The target is the antitoxin HicB.

Target sequence: MKTIKVIIEQAENNYCAYLESIDGIVAVGDSIEEIKANMCDSIQVLKDECDEFGYEFPEELQGEYELFYQMDVKSVLEFYTGIFTKAGLERITGINQKQLWHYASGGRKPRPEQALKIETALHKLGKELLAINL

Starting binder sequence: SLLRDLAMRLFSAVMTKDEDAFEEVKEALREYVEEYGKNSEKLAFVIRILIRLERRHSKRKGKEPNKEVLEFLEDLLERV

Here is the predicted structure of the unmutated complex.
């Protein structure tokens, strides 16, 4: 079973996604669930176009495969620097402000360990926010 | 790629109803096609994909396709 990576970018007002290996296959949506549905639509559209015009369907998409959705750390950090200060993001993630800036600007790609720290911190914050009763 | 980024920007601008972004991305796509699109089967193929995608997304949501987007993409395709 092949695994095909889908990159999700968090934009200001929605999400965007694309297949890492195939140009022209994109999706936009208001939620991650909508992104997944629209990506499936995009793949079917590719198949329909290939069938209609006699082009070969990409080998990566033939046979059994699964989509692996991965959010782009740069886009997530860019989004949350519009909500929190960089000092605030350092406080919740434990990652130095300069390093967070490098990740948000695209000057450095975080290692999986650092990406996990960011993810874990945001998940923890989400649980705390949901616990607020005013 | 640049083409992928422009495609995402196009649909995002339409979805978010950002008129300035929509005009900017249309101009960027026109420039891309003018510079790189002459006799490009790959570019024509990608543009046709985007046309089908607009129709499929609209149909799934029970809406008419965005005529302005379709007219733009079809005009763009004719220049390739």
């Amino acid at each position: 079973m092949k695994t095909i990576k889908v990159i999700i970018e968090q934009a200001e007002n929605n999400y965007c996604a694309y297949l890492e290996s195939i140009d022209g296959i994109v999706a936009v949506g208001d939620s991650i669930e909508e992104i997944k549905a629209n990506m499936c639509d995009s793949i079917q559209v590719l198949k329909d176009e290939c069938d209609e015009f006699g082009y070969e369907f990409p080998e990566e998409l033939q046979g059994e495969y699964e989509l692996f959705y991965q959010m782009d750390v740069k886009s997530v950090l860019e989004f949350y620097t519009g909500i929190f200060t960089k000092a605030g993001l350092e406080r919740i993630t434990g990652i130095n402000q300069k390093q967070l800036w490098h990740y948000a600007s695209g000057g450095r790609k975080p290692r999986p360990e650092q990406a996990l720290k960011i993810e874990t911190a945001l998940h923890k914050l989400g649980k705390e926010l949901l616990a607020i009763n005013l | 790629s640049l083409l992928r980024d422009l495609a995402m920007r196009l649909f995002s601008a339409v979805m978010t109803k950002d008129e300035d972004a929509f005009e900017e991305v249309k101009e960027a796509l026109r420039e891309y096609v003018e510079e790189y699109g002459k006799n490009s089967e790959k570019l024509a193929f990608v543009i046709r994909i985007l046309i089908r995608l607009e129709r499929r997304h609209s149909k799934r949501k029970g809406k008419e396709p965005n005529k302005e987007v379709l007219e733009f993409l079809e005009d763009l395709l004719e220049r390739v």

All structures and binding effects described here were predicted from computer models of the interface, and none was measured.

The first mutant changed the binder's phenylalanine 11 to serine, phenylalanine 45 to leucine and leucine 53 to alanine. It came out level in the prediction, so the starting design remained the baseline. Ser11, in the binder's first helix, kept the target's Val28 but lost Val26. In the third helix, Leu45 held the target's Leu46 and Tyr55 but gave up Glu49 and Cys50, while Ala53 only grazed the target's Val45. The original bulk at these positions seemed dispensable.

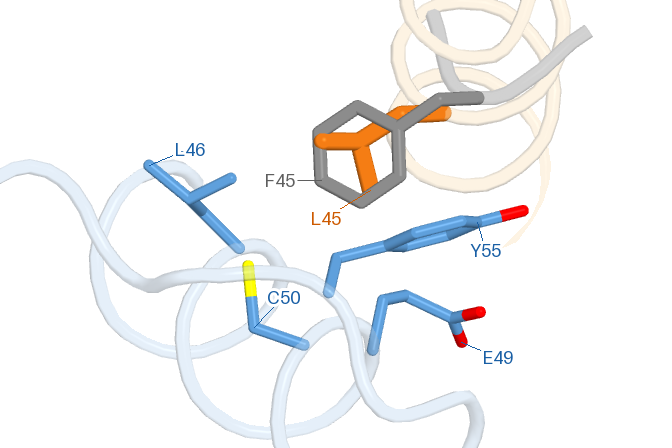
Phenylalanine 45 to leucine beside the target's Leu46, Glu49, Cys50 and Tyr55, with the old side chain gray, the new one orange and target residues blue. Here and below, any dashes link polar atoms that lie close in one sampled model; a bond that most other predictions lack is treated as absent in the text.

Changing phenylalanine 11 to leucine and histidine 57 to valine put the design ahead in the prediction, and both mutations entered the baseline. Leu11 lay against Val28 on a target strand but no longer reached Val26. Val57 kept Asp41 on the target's helix and lost Asn38. Leucine is a natural partner for valine, but the reduced contacts did not explain the gain, and neither mutation could be credited alone.

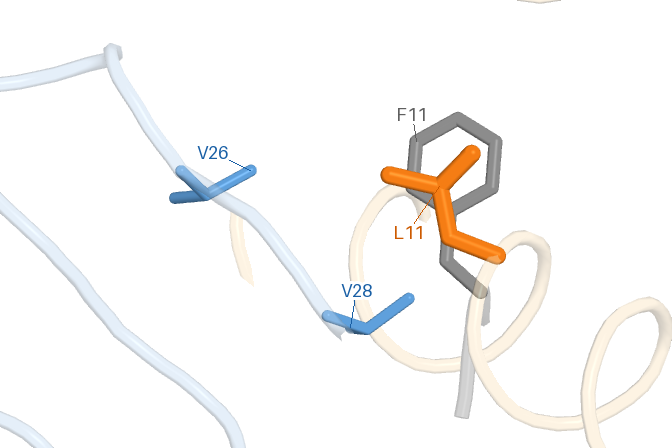
Phenylalanine 11 to leucine, with the target's Val26 and Val28.

A mutant combining threonine 16 to histidine, isoleucine 49 to tyrosine and arginine 56 to threonine came out behind. His16 gained a hydrogen bond to the target's Asp30, and Tyr49 reached the target's Ile25 and hydrogen-bonded to Ser42. Thr56, however, touched only the target's Val45, where arginine had also met Gln44 and formed a salt bridge with Asp41. Losing that charge pair may have outweighed the new hydrogen bonds.

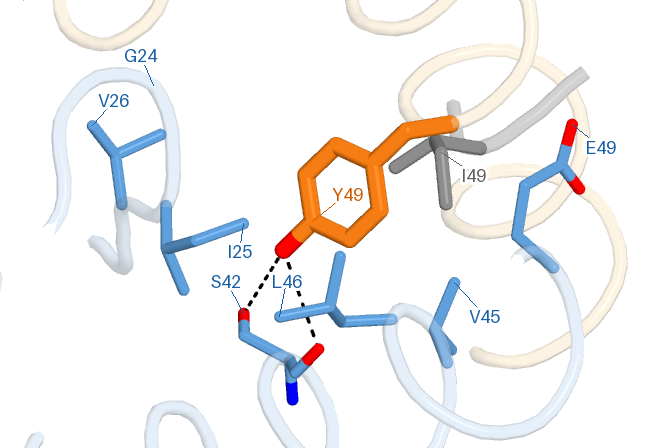
Isoleucine 49 to tyrosine among the target's Ile25, Ser42, Val45, Leu46 and Glu49.

With arginine 4 to valine, phenylalanine 45 to tyrosine and arginine 52 to tryptophan, the design fell far behind in the prediction. Val4 could not keep the salt bridge to the target's Asp23, and Trp52 gave up those to the target's Glu49 and Glu52. Tyr45 hydrogen-bonded to the backbone of the target's Asp23 but left Glu49, Cys50 and Tyr55. Removing positive charge opposite an acidic surface was a plausible cause, though the mutations could not be separated.

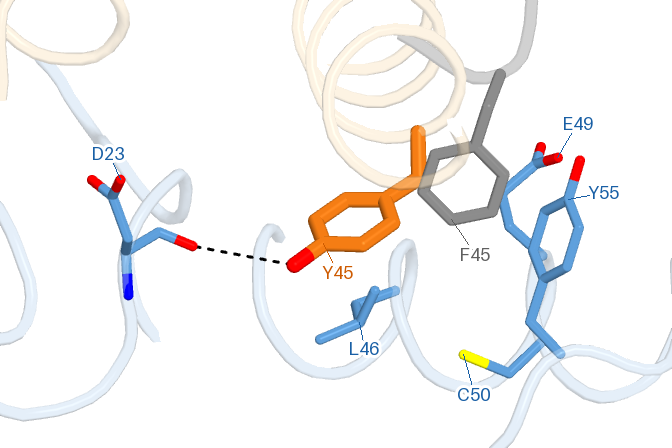
Phenylalanine 45 to tyrosine, with the target's Asp23, Leu46, Glu49, Cys50 and Tyr55.

Arginine 4 to tyrosine, paired with arginine 52 to threonine, also trailed the baseline. Tyr4 rested on the target's Asp23 and Gly24, and Thr52 touched the target's Val45 and hydrogen-bonded to Glu49. The salt bridges of both arginines were gone, and neutral polar groups apparently made poor substitutes.

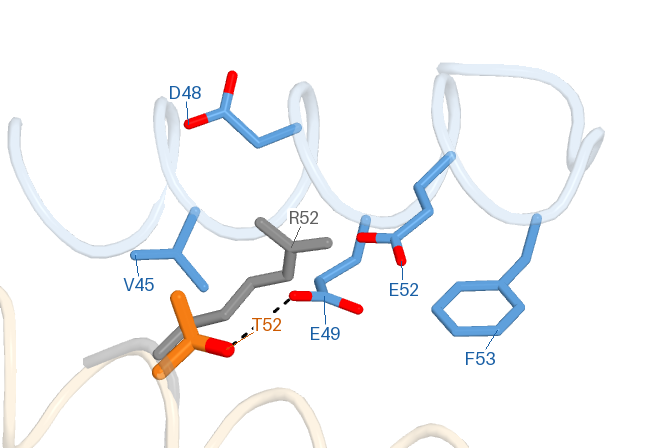
Arginine 52 to threonine, facing the target's Val45, Asp48, Glu49 and Glu52.

Leucine 53 to phenylalanine left the prediction essentially unchanged and was not kept. The ring stayed against the target's Asp41 and Ser42, exchanging Val45 for Asn38. There was evidently room for an aromatic group, but filling it brought no clear advantage.

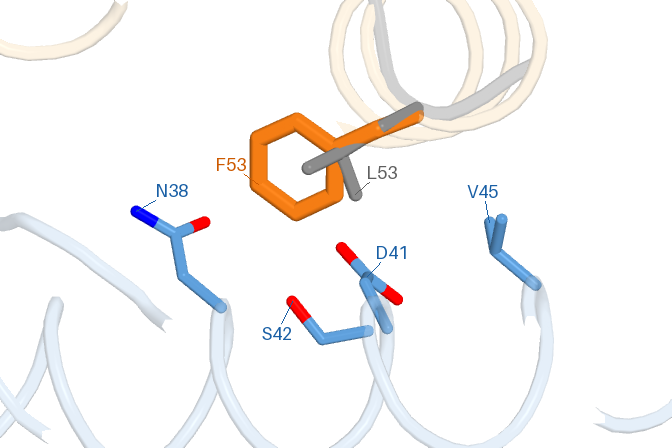
Leucine 53 to phenylalanine near the target's Asn38, Asp41, Ser42 and Val45.

The mutant carrying methionine 8 to tryptophan and phenylalanine 45 to leucine came out behind. Met8 had lain across Cys16 and Val26 on the target's strands, whereas Trp8 lost Val26 and reached toward Glu9 and Ala11. Leu45 retained only the target's Glu49. Since Leu45 had been tolerated in the first mutant, the bulky tryptophan was the likelier cause, although the backgrounds differed.

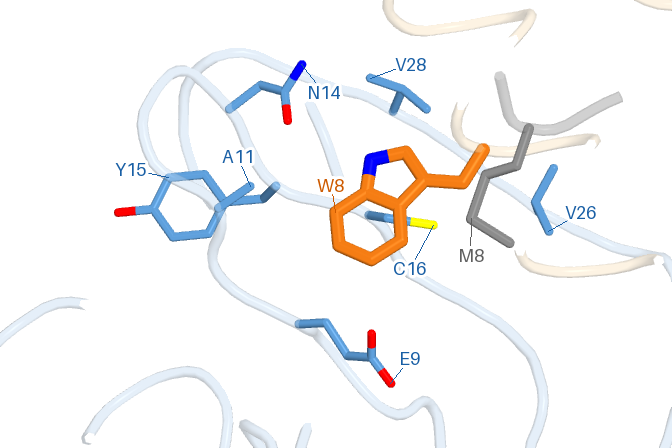
Methionine 8 to tryptophan, with the target's Glu9, Ala11, Cys16 and Val26.

Methionine 15 to phenylalanine together with isoleucine 49 to methionine finished level with the baseline, which stood. Phe15 still covered the target's Val28, Gly29 and Asp30, trading Asn14 for Glu34. Met49 met the target's Val45, Leu46 and Glu49, just as isoleucine had. Both sites appeared to accept hydrophobic side chains of different shapes.

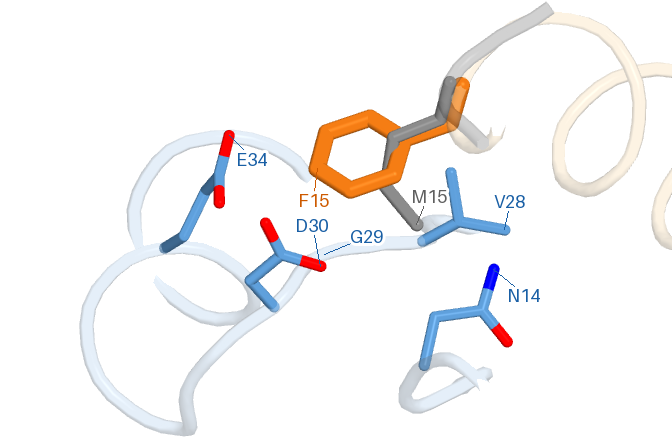
Methionine 15 to phenylalanine beside the target's Asn14, Val28, Gly29, Asp30 and Glu34.

Leucine 11 to glutamate, serine 12 to histidine and arginine 48 to histidine together came out far behind. His12 preserved the hydrogen bond to the target's Asn14, but Glu11 made scant contact with the target's nonpolar Val28. His48 stayed against the target's Glu49 and Phe53 without the salt bridge to Glu49. Adding an acid while removing a positive charge probably suited this acidic target badly.

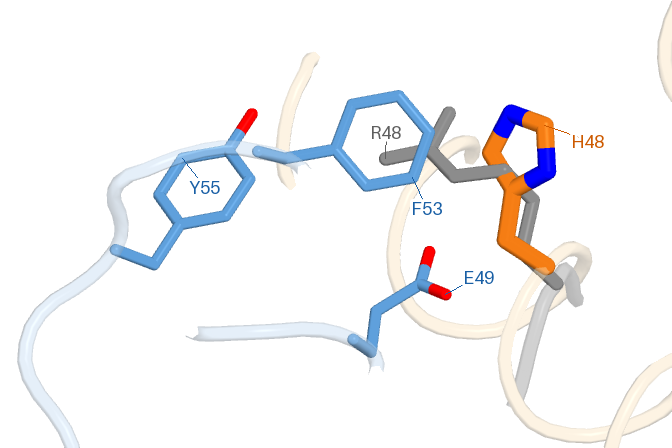
Arginine 48 to histidine, with the target's Glu49, Phe53 and Tyr55.

On its own, arginine 60 to glutamate set the design back in the prediction. Arg60, late in the third helix, had touched the target's Ala37, hydrogen-bonded to Asn38 and formed a salt bridge with Asp41. Glu60 instead put a negative charge close to that aspartate, where repulsion would be expected. The binder's neighboring Lys61 also lost its salt bridge to the target's Glu34.

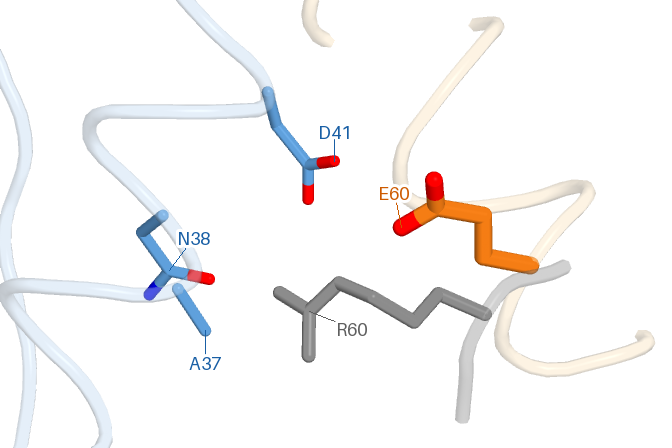
Arginine 60 to glutamate, facing the target's Ala37, Asn38 and Asp41.

The prediction placed arginine 48 to glutamate with arginine 60 to methionine far behind the baseline. The complex could not be modelled with confidence, so the new contacts were unknown. The arginines had paired with Glu49 and Asp41, well apart along the target's helix, and losing both may have left the binder poorly anchored.

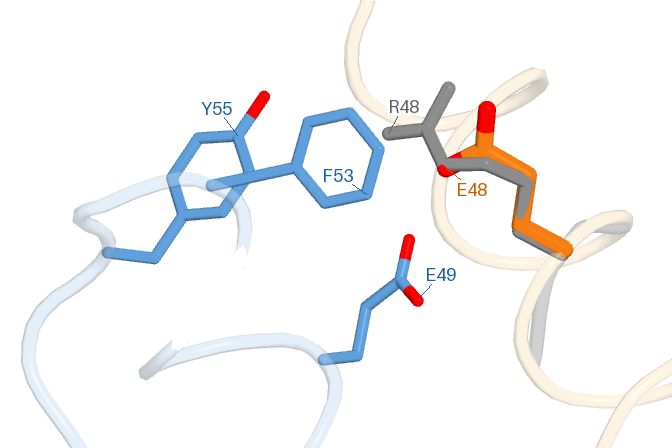
Arginine 48 to glutamate, laid onto the earlier design's pose beside the target's Glu49, Phe53 and Tyr55.

Arginine 60 to isoleucine came out behind as well. The short, branched side chain only brushed the target's Asp41, with neither the salt bridge nor the hydrogen bond to Asn38, and the binder's Lys61 again lost its pairing with the target's Glu34. Because a neutral residue also cost ground, the arginine's own interactions seemed to matter, beyond simply avoiding repulsion.

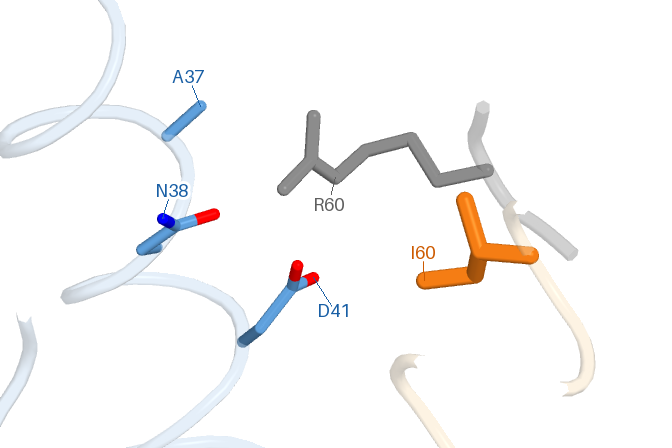
Arginine 60 to isoleucine, with the target's Ala37, Asn38 and Asp41.

Arginine 48 to lysine with isoleucine 49 to tyrosine made no clear difference to the prediction, and neither was retained. Lys48 kept a positive charge and contact with the target's Phe53, though not the salt bridge to Glu49. Tyr49 again hydrogen-bonded to the target's Ser42 while lying against Val45 and Leu46. Either charge mattered more at position 48 than that particular bridge, or the tyrosine compensated for its loss.

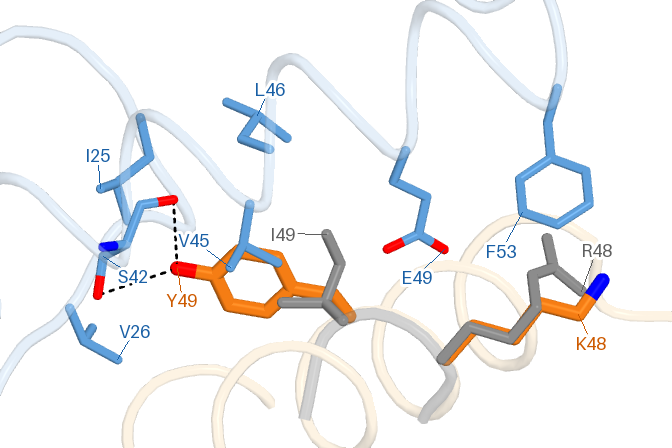
Isoleucine 49 to tyrosine and arginine 48 to lysine, with the target's Ser42, Val45, Leu46, Glu49 and Phe53.

Phenylalanine 45 to methionine moved ahead in the prediction and became part of the baseline. Met45 kept the target's Glu49 and Tyr55 but released Leu46 and Cys50, and the binder's Ile49 also lost touch with the target's Leu46. The gain belonged to this mutation alone, yet the contacts offered no clear reason for it. A slimmer side chain may have settled more easily by the end of the target's helix.

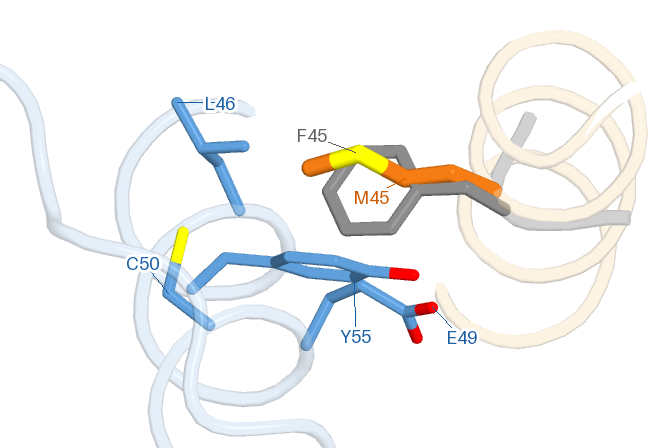
Phenylalanine 45 to methionine beside the target's Leu46, Glu49, Cys50 and Tyr55.

The single mutation arginine 52 to isoleucine came out far behind. Ile52 still touched the target's Val45 and Glu49, but contact with Asp48 and the salt bridges to Glu49 and Glu52 disappeared. Farther away, the binder's Arg4 lost its bridge to the target's Asp23. The result isolated position 52 and, in agreement with the tryptophan and threonine mutants, suggested that this acidic cluster needed a long, positively charged partner.

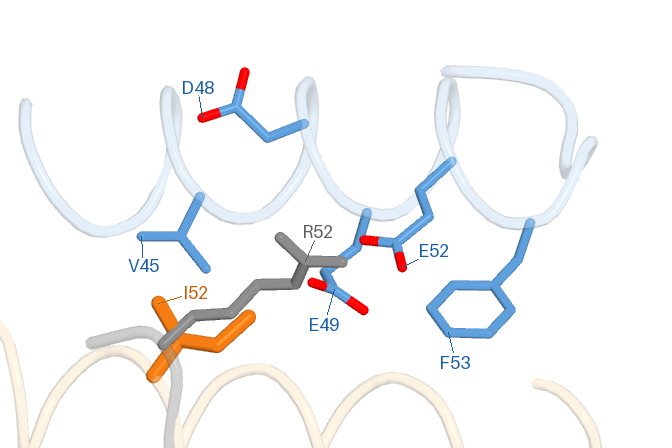
Arginine 52 to isoleucine, facing the target's Val45, Asp48, Glu49 and Glu52.

A mutant with methionine 15 to leucine, threonine 16 to alanine and leucine 53 to tyrosine came out ahead, and all three were carried forward. Leu15 preserved methionine's contacts with the target's Asn14, Val28, Gly29 and Asp30, while Ala16 settled against the target's Asn13. Tyr53 left the target's Asp41 and Val45 for Ala27, Asn38 and Ser42, and hydrogen-bonded to the backbone of Val28. Phenylalanine, which lacks the hydroxyl, had been neutral here, so that bond was an attractive explanation, but no mutant tested it alone.

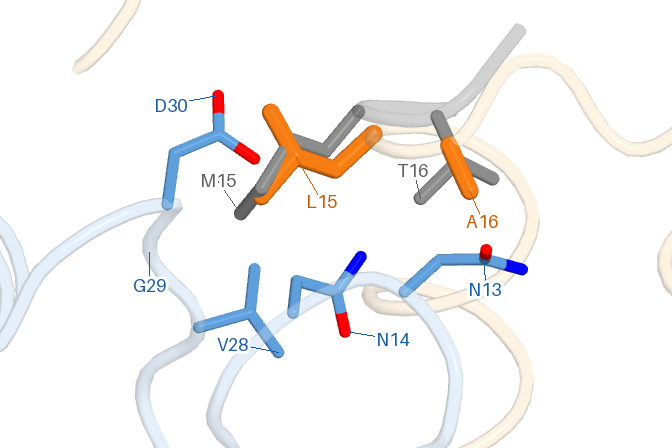
Methionine 15 to leucine and threonine 16 to alanine, with the target's Asn13, Asn14, Val28, Gly29 and Asp30.

Glutamate 41 to phenylalanine with leucine 50 to phenylalanine fell behind in the prediction. Phe41 and Phe50 made fuller contact with the target's Tyr55 and Val26, respectively, which the old side chains had only skimmed. Meanwhile the binder's Lys42 lost its salt bridge to the target's Asp23. That loss, or crowding by the rings, may have outweighed the added contact.

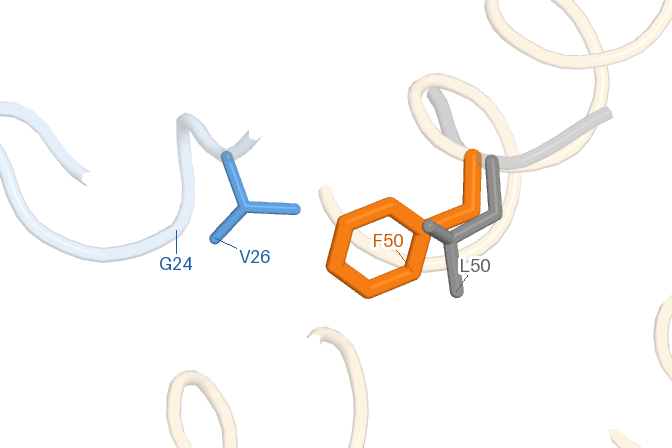
Leucine 50 to phenylalanine near the target's Gly24 and Val26.

Methionine 45 to histidine drew level with the baseline and was not adopted. His45 kept the target's Glu49 and Tyr55 and added a hydrogen bond to Glu49, while the binder's Lys61 lost some contact with the target's Glu34. The site apparently accepted a compact polar ring as readily as methionine.

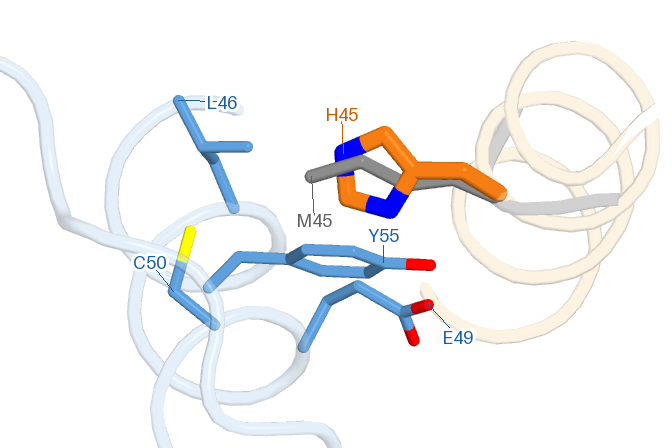
Methionine 45 to histidine, with the target's Leu46, Glu49, Cys50 and Tyr55.

The best design overall therefore carried Leu11, Leu15, Ala16, Met45, Tyr53 and Val57. It came out far ahead of the starting binder in the prediction, with a confidently modelled interface.

Final binder sequence: SLLRDLAMRLLSAVLAKDEDAFEEVKEALREYVEEYGKNSEKLAMVIRILIRYERRVSKRKGKEPNKEVLEFLEDLLERV

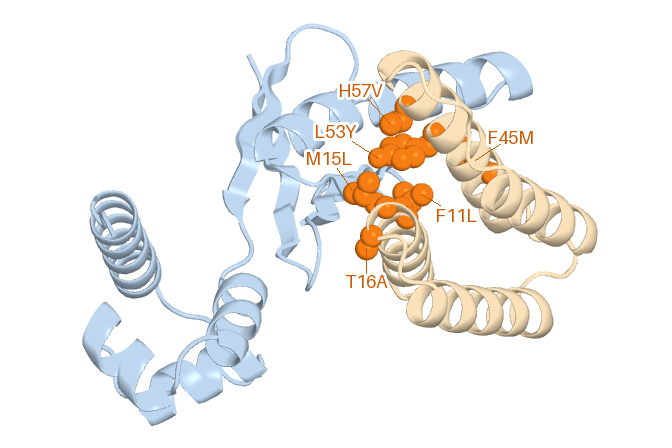
The whole final complex, with the target pale blue, the binder pale orange and the side chains that differ from the start as orange spheres.

Above all, the predictions favored positive charge along the binder's third helix, facing the target's acidic helix. The clearest cases were Arg52, opposite the target's Glu49 and Glu52, and Arg60, opposite its Asp41 and Asn38. Combined mutants also supported keeping Arg56 and a positive residue at position 48. The binder's Lys42 and Lys61 added salt bridges to the target's Asp23 and Glu34, but were never varied.

Around these charges, the favored binder side chains were mostly of moderate size: methionine or histidine at 45, a hydrophobic residue at 49 and, as part of a pair, valine at 57. Tyrosine suited position 53, where its hydroxyl could reach the target's backbone. On the first helix, Met8, Leu11 and Leu15 covered the target's strands around Cys16, Val26 and Val28, flanked by Arg4 against the target's Tyr18 and Ser12 hydrogen-bonded to its Asn14. The predictions argued against neutralizing or reversing the third helix's arginines, placing acids near the target's carboxylates, and adding aromatic bulk merely to enlarge the contact surface.